# Mutating a minibinder against an ArsR family regulator

The target was an ArsR family transcriptional regulator from Actinomycetes.

Target sequence: MVVDELPCEDEQTDLLFHALADATRRDIVRRVLVQEASVSALAAHYAMSFAAVQKHVAVLERAHLVVKQRRGREQIVHGHVDALRRAARLLAALEELWRGRADRMAAVLAELDPDGGTPPDAPAPPAAPDGVPA

Starting binder sequence: GPEDEAIFEEELGEDYERLRAVNPEKAERFREFALMMLELSKGNPKARERVIKFLKAKVAIDRLEAKLDSQ

All structures and binding effects described here were computed and would need confirmation by experiment.

## Trial 1: N23→S

The starting binder served as the first template. Its loop residue N23 made no steady contact with the target. The N23→S substitution was predicted to be roughly neutral for affinity and was not kept. Although the binder shifted, serine also stayed clear of the target, which probably explained the lack of effect.

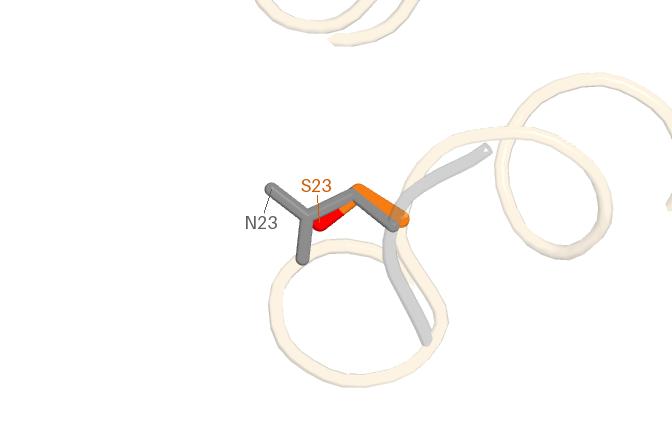
N23→S, with the old binder laid onto the new pose, the old side chain gray and the new one orange; target residues, blue in other close-ups, are too distant to appear. These views use one predicted model apiece and draw its polar contacts as dashes; a bond that most other predictions lack is treated as absent in the text.

## Trial 2: I61→T

I61, in binder helix 3, nestled among target residues L20, A87, A88 and L91. Upon mutation to threonine, the complex was predicted to form less readily, so isoleucine stayed. T61 reached only A88 and L91. A smaller side chain bearing a hydroxyl probably filled this hydrophobic pocket poorly.

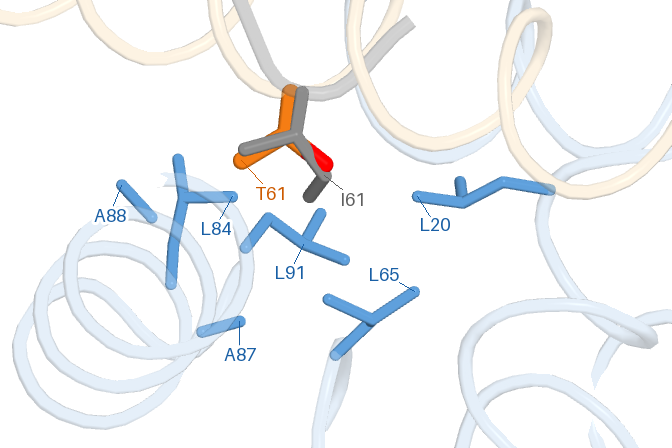
I61→T among target residues L20, L65, L84, A87, A88 and L91.

## Trial 3: L68→F

Near the end of helix 3, binder L68 rested against target V81, L84 and R85. Were L68→F adopted, the target would be expected to be held far more weakly, and the mutation was rejected. No reliable bound arrangement emerged. The rigid aromatic ring may have been too bulky for the site, but there were no dependable contacts to confirm this.

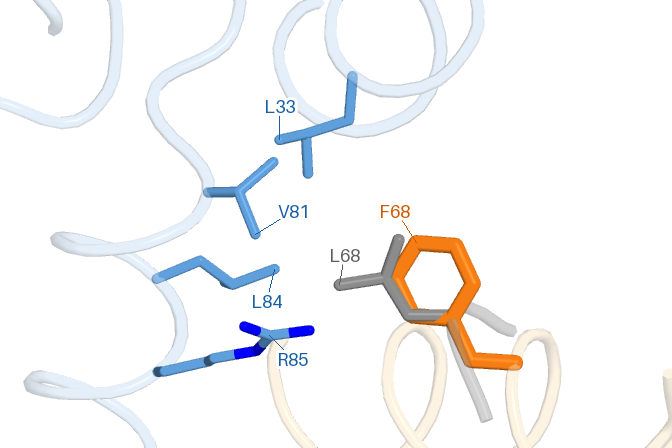
L68→F with target residues L33, V81, L84 and R85.

## Trial 4: M36→Y

M36, in binder helix 2, lay against target R99 and A102. Incorporating M36→Y reduced predicted affinity, leaving the template unchanged. Tyrosine lost both partners and met P126 in the target's tail instead. Flexible methionine presumably followed the surface of the target helix better than a ring could.

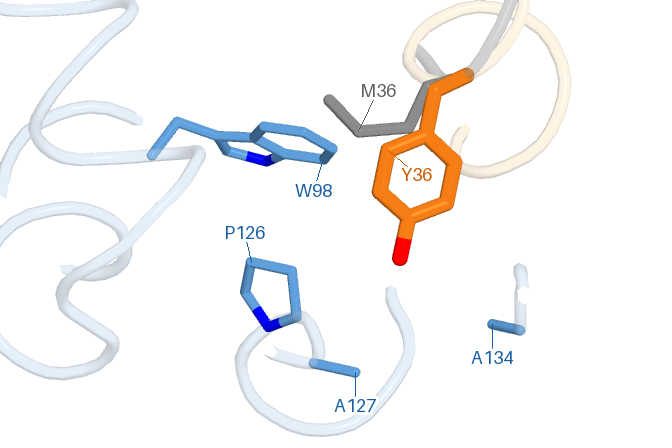
M36→Y, with the old binder laid onto the new pose, near target W98, P126, A127 and A134.

## Trial 5: K67→N

Binder K67, in helix 3, had no lasting partner on the target. The K67→N substitution enhanced predicted affinity, and this variant became the template. N67 had no steady contact either. The binder shifted, losing the salt bridge from its R29 to target E95 and bringing its R63 close to the like-charged target R30. These changes did not explain the gain.

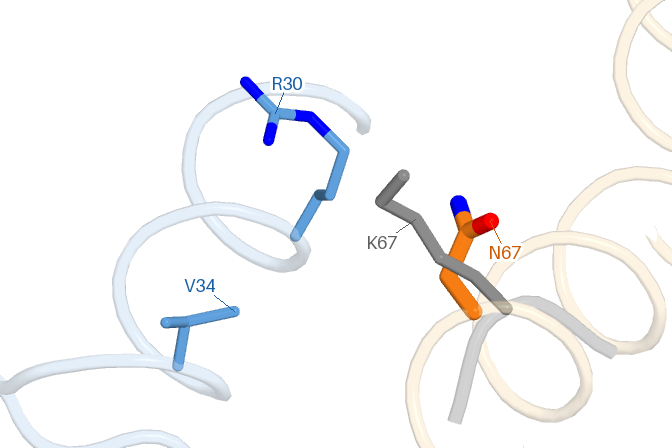
K67→N with target residues R30 and V34.

## Trial 6: A47→K

In the new template, A47 of binder helix 3 had no stable contact with the target. Upon mutation to lysine, the complex was predicted to form about as readily, and alanine was retained. K47 merely grazed target V2 and V3, probably too lightly to matter.

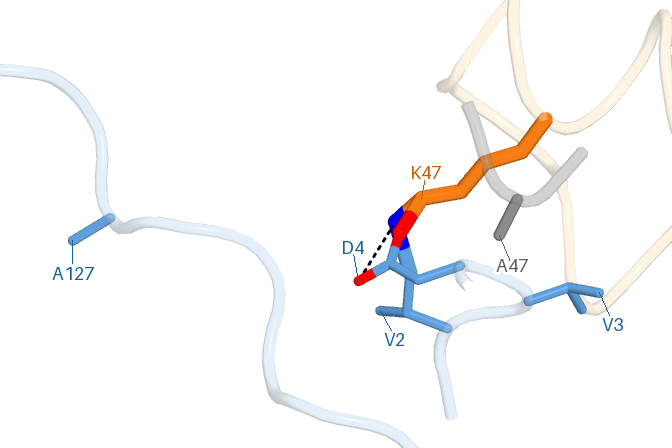
A47→K near target residues V2, V3, D4 and A127.

## Trial 7: A60→G

Binder A60, in helix 3, pressed against target R26. Were A60→G adopted, the target was predicted to be held much more weakly, so it was discarded. Glycine scarcely reached R26. Removing the methyl group probably cost both packing and helix stability, since glycine allows the backbone more freedom. Binder R63 no longer lay close to target R30, but any relief from repulsion evidently did not compensate.

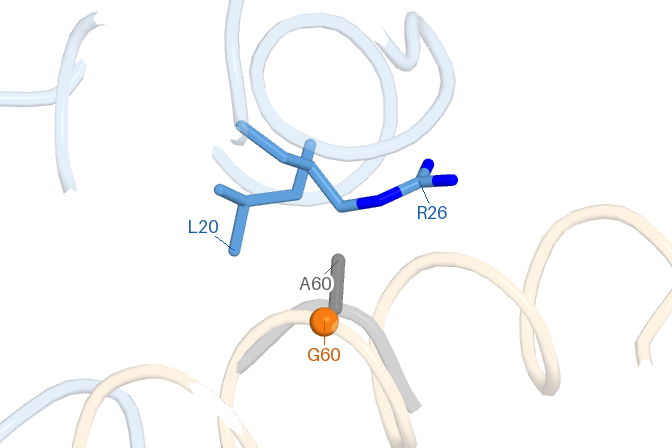
A60→G beside target residues L20 and R26.

## Trial 8: R29→V/F33→R/E39→A/V51→L

In binder helix 2, R29 made a backbone hydrogen bond with target R99, and F33 covered target E95, W98 and R99. Binder E39 (helix 2) and V51 (helix 3) had no steady target partners. Incorporating all four mutations lowered computed affinity, and none was kept.

V29 lost the hydrogen bond, while A39 and L51 remained unengaged. R33 formed salt bridges with target E95 and E96, but gave up W98 and lay against positively charged R99. The bridge from binder E32 to target R99 also disappeared. Trading aromatic packing for mixed electrostatics may have hurt, although no mutation was tested alone.

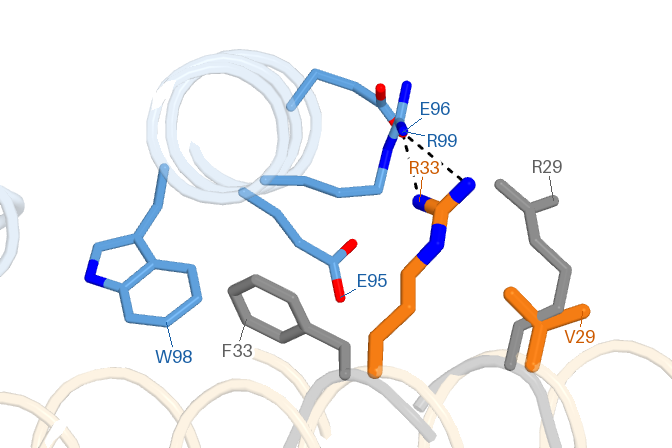
F33→R and R29→V with target E95, E96, W98 and R99.

## Trial 9: R48→L/K56→Y/A60→L/L68→P

All four positions lay in binder helix 3. R48 and K56 had no steady target contacts, A60 touched target R26, and L68 touched target V81 and L84. The combined substitution sharply reduced predicted affinity and was rejected. The binder could not be placed with confidence. Proline, which disrupts helical hydrogen bonding, was a plausible cause, but its effect could not be separated from the others.

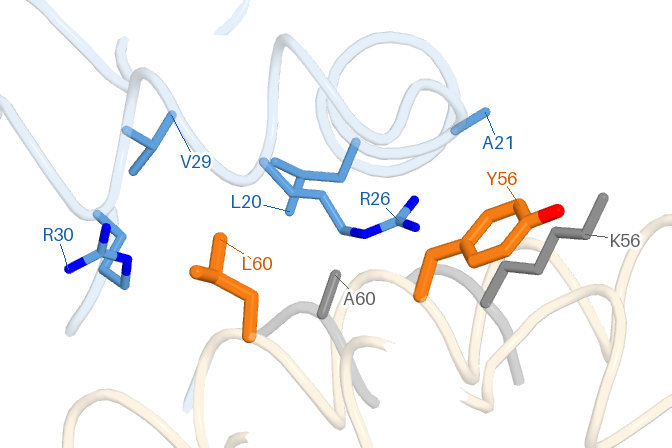
K56→Y and A60→L with target L20, A21, R26, V29 and R30.

## Trial 10: K53→E

Binder K53, in helix 3, leaned on target F17. Upon this charge reversal, the complex was expected to form about as readily as before, and the template stood. E53 still touched F17, and a shift in position paired binder R50 with target D14. The contact with F17 probably relied on the aliphatic stem that lysine and glutamate share.

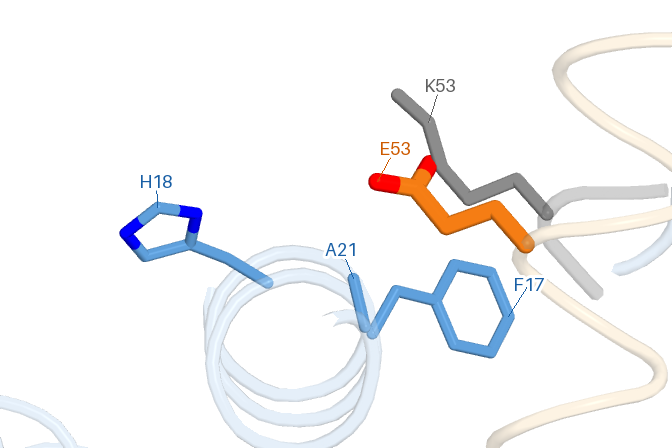
K53→E beside target residues F17, H18 and A21.

## Trial 11: R63→E

R63, in binder helix 3, sat close to target R30, another positive charge. Were R63→E adopted, the target was predicted to be held more tightly, so it joined K67→N in the template. E63 lay against R30 and formed a salt bridge with it. Binder helix 1 also engaged that arginine, D15 through a salt bridge and R18 through packing. Turning repulsion into attraction was the likely source of the gain.

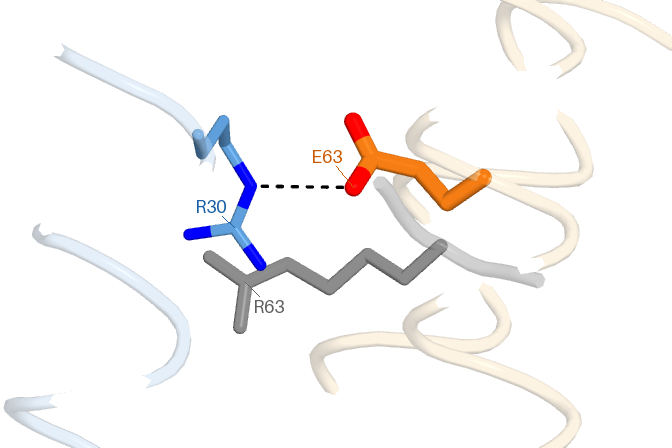
R63→E with target residue R30.

## Trial 12: L19→F/E49→D/A60→L/L64→M

Binder L19 (helix 1) and E49 (helix 3) made no steady target contact. Farther along helix 3, A60 touched target R26, and L64 met target V29, R30, L33 and L84. Incorporating the four mutations boosted predicted affinity, and all entered the template.

F19 and D49 stayed off the interface. L60 spread across target L20, R26, V29 and R30, while M64 kept its predecessor's partners except V29. Binder K56 came against target R26 despite their like charges, and binder L68 left target V81 and L84. Fuller hydrophobic packing at position 60 probably helped, though the credit belonged to the set. The result also suggested that A60→L alone had not caused the loss in trial 9.

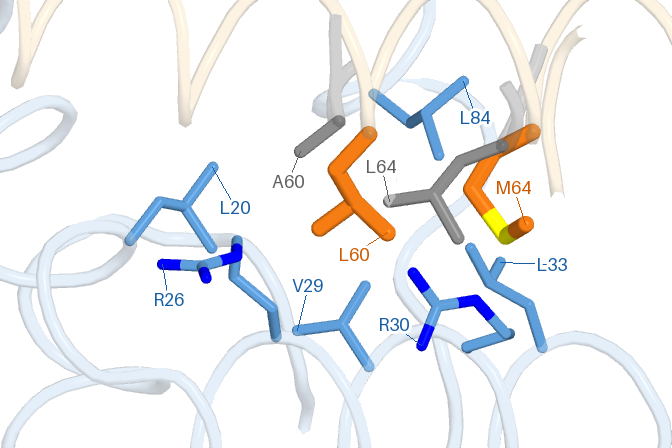
L64→M and A60→L among target L20, R26, V29, R30, L33 and L84.

## Trial 13: D15→L/F54→W/L60→E/M64→Q

Binder D15 formed salt bridges with target R26 and R30, and F54, in helix 3, sat against target F17, L91 and L94. Binder L60 and M64 occupied the patch just described. The fourfold substitution greatly reduced predicted affinity and was dropped. No trustworthy model of the complex resulted. Lost charge pairing, crowding by tryptophan and polar groups on a hydrophobic surface were all possible causes.

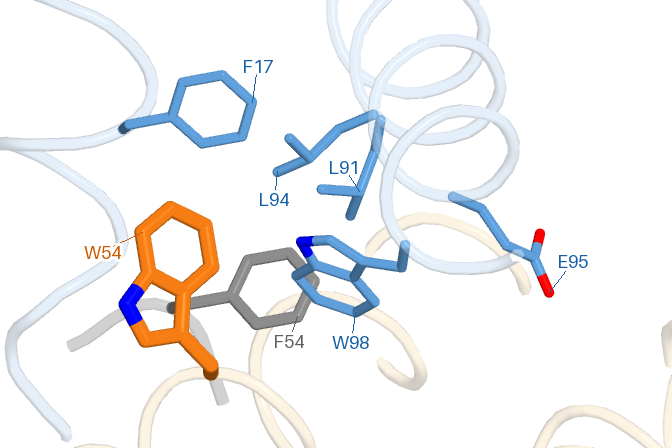
F54→W with target F17, L91, L94, E95 and W98.

## Trial 14: K46→M/K58→R/L60→F/D69→Y

In binder helix 3, K46 had no steady target partner, while K58 lay along target L91 and formed a salt bridge with E95. Binder L60 covered target L20, R26, V29 and R30, and binder D69 paired with target R85. Upon these mutations, the complex was predicted to form far less readily, and the template was retained.

The binder shifted, but M46 stayed free, R58 kept the bridge to target E95, and F60 kept leucine's partners. Y69 offered target R85 only a hydrogen bond, and binder E65 also lost its bridge to R85. Leaving that arginine without its acidic partners may have contributed to the loss.

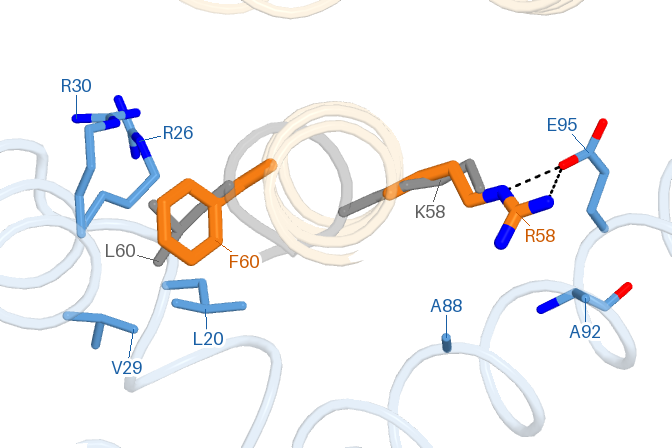
L60→F and K58→R with target L20, R26, V29, R30, A88, A92 and E95.

## Trial 15: L60→F

This trial changed only binder L60, which touched target L20, R26, V29 and R30. Were L60→F adopted, the target would be expected to be held about equally tightly, so leucine remained. Phenylalanine met the same residues. Elsewhere, binder L68 regained target V81, while binder D15 lost its bridge to target R30 and binder K56 left target R26. The site apparently accepted either large hydrophobic residue, so the loss in trial 14 probably arose from the other mutations or their combination with F60.

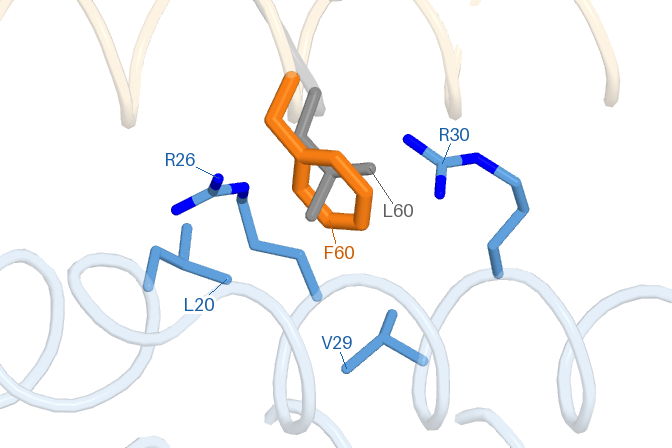
L60→F among target residues L20, R26, V29 and R30.

## Trial 16: A47→T/F54→A/I61→L/E65→P

Along binder helix 3, A47 had no steady contact, F54 touched target F17, L91 and L94, and I61 filled the pocket of target L20, L84, A87, A88 and L91. Binder E65 paired with target R85. Incorporating these mutations reduced modelled affinity, and they were not kept.

In the shifted complex, T47 brushed target W98, A54 no longer reached target L94, and L61 touched only target L84 and R85. P65 lost the salt bridge. Thinner packing and a proline within the helix could each have contributed.

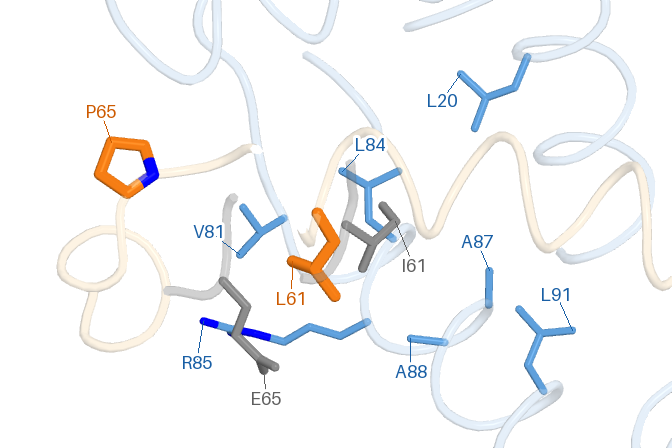
I61→L and E65→P with target L20, V81, L84, R85, A87, A88 and L91.

## Trial 17: R18→S/E32→M/A57→G/I61→M

Binder R18 (helix 1) lay against target R30, and binder E32 (helix 2) formed a salt bridge with target R99. In helix 3, A57 touched target F17 and L20, and I61 occupied its hydrophobic pocket. The combined substitution was predicted to reduce affinity severely and was rejected.

S18 and G57 made only glancing contacts, M32 lost the bridge, and M61 remained in the pocket. As the binder moved, its D15 lost the bridges to target R26 and R30. Glycine may have loosened the helix, as proposed in trial 7, but no single cause was isolated.

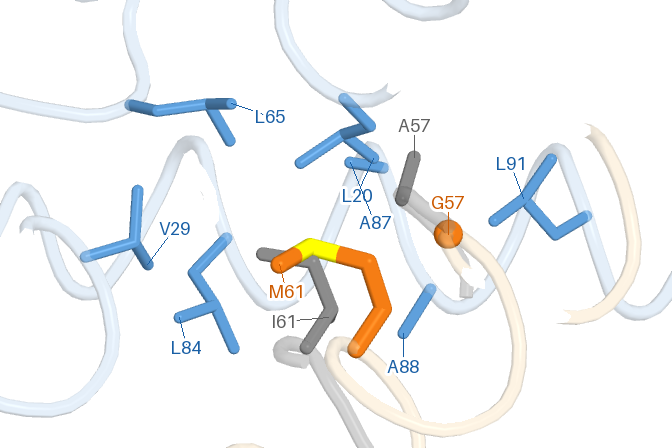
I61→M and A57→G with target L20, V29, L65, L84, A87, A88 and L91.

## The final design and what the target favored

The best design was the template from trial 12, carrying L19→F/E49→D/A60→L/R63→E/L64→M/K67→N. It was predicted to bind far better than the starting binder, with a confidently modelled interface.

Final binder sequence: GPEDEAIFEEELGEDYERFRAVNPEKAERFREFALMMLELSKGNPKARDRVIKFLKAKVLIDEMEANLDSQ

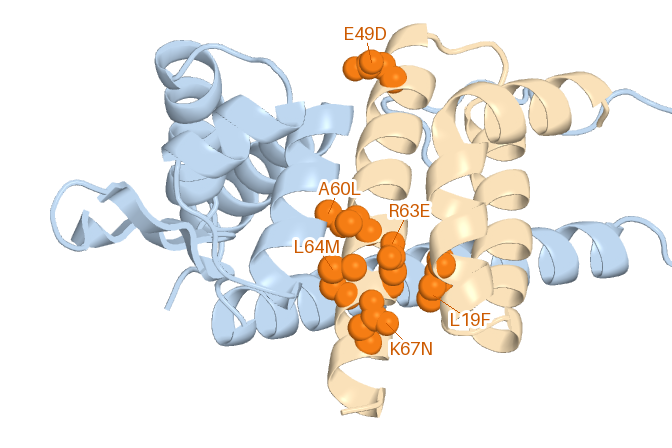
The final complex, with the target pale blue, the binder pale orange and side chains that differ from the start shown as orange spheres.

The predictions favored a hydrophobic face on binder helix 3, built from F54, A57, L60, I61 and M64, against target F17, L20, V29, L33, L84, L91 and L94. Position 60 accepted leucine or phenylalanine, position 61 preferred isoleucine to threonine, and position 68 strongly preferred leucine to phenylalanine. On binder helix 2, aromatic F33 and flexible M36 and M37 covered target W98 and R99.

Around this core, the predictions favored complementary charges, most clearly an acid at binder position 63 facing target R30. The best model also paired binder D15 with target R26 and R30, binder E65 and D69 with target R85, binder E32 with target R99, and binder K58 with target E95. The predictions argued against glycine at position 60, tyrosine at 36 and phenylalanine at 68. Less certainly, because the mutations came in groups, they disfavored proline in helix 3, polar replacements at 60 and 64, and removal of the acids facing the target's arginines.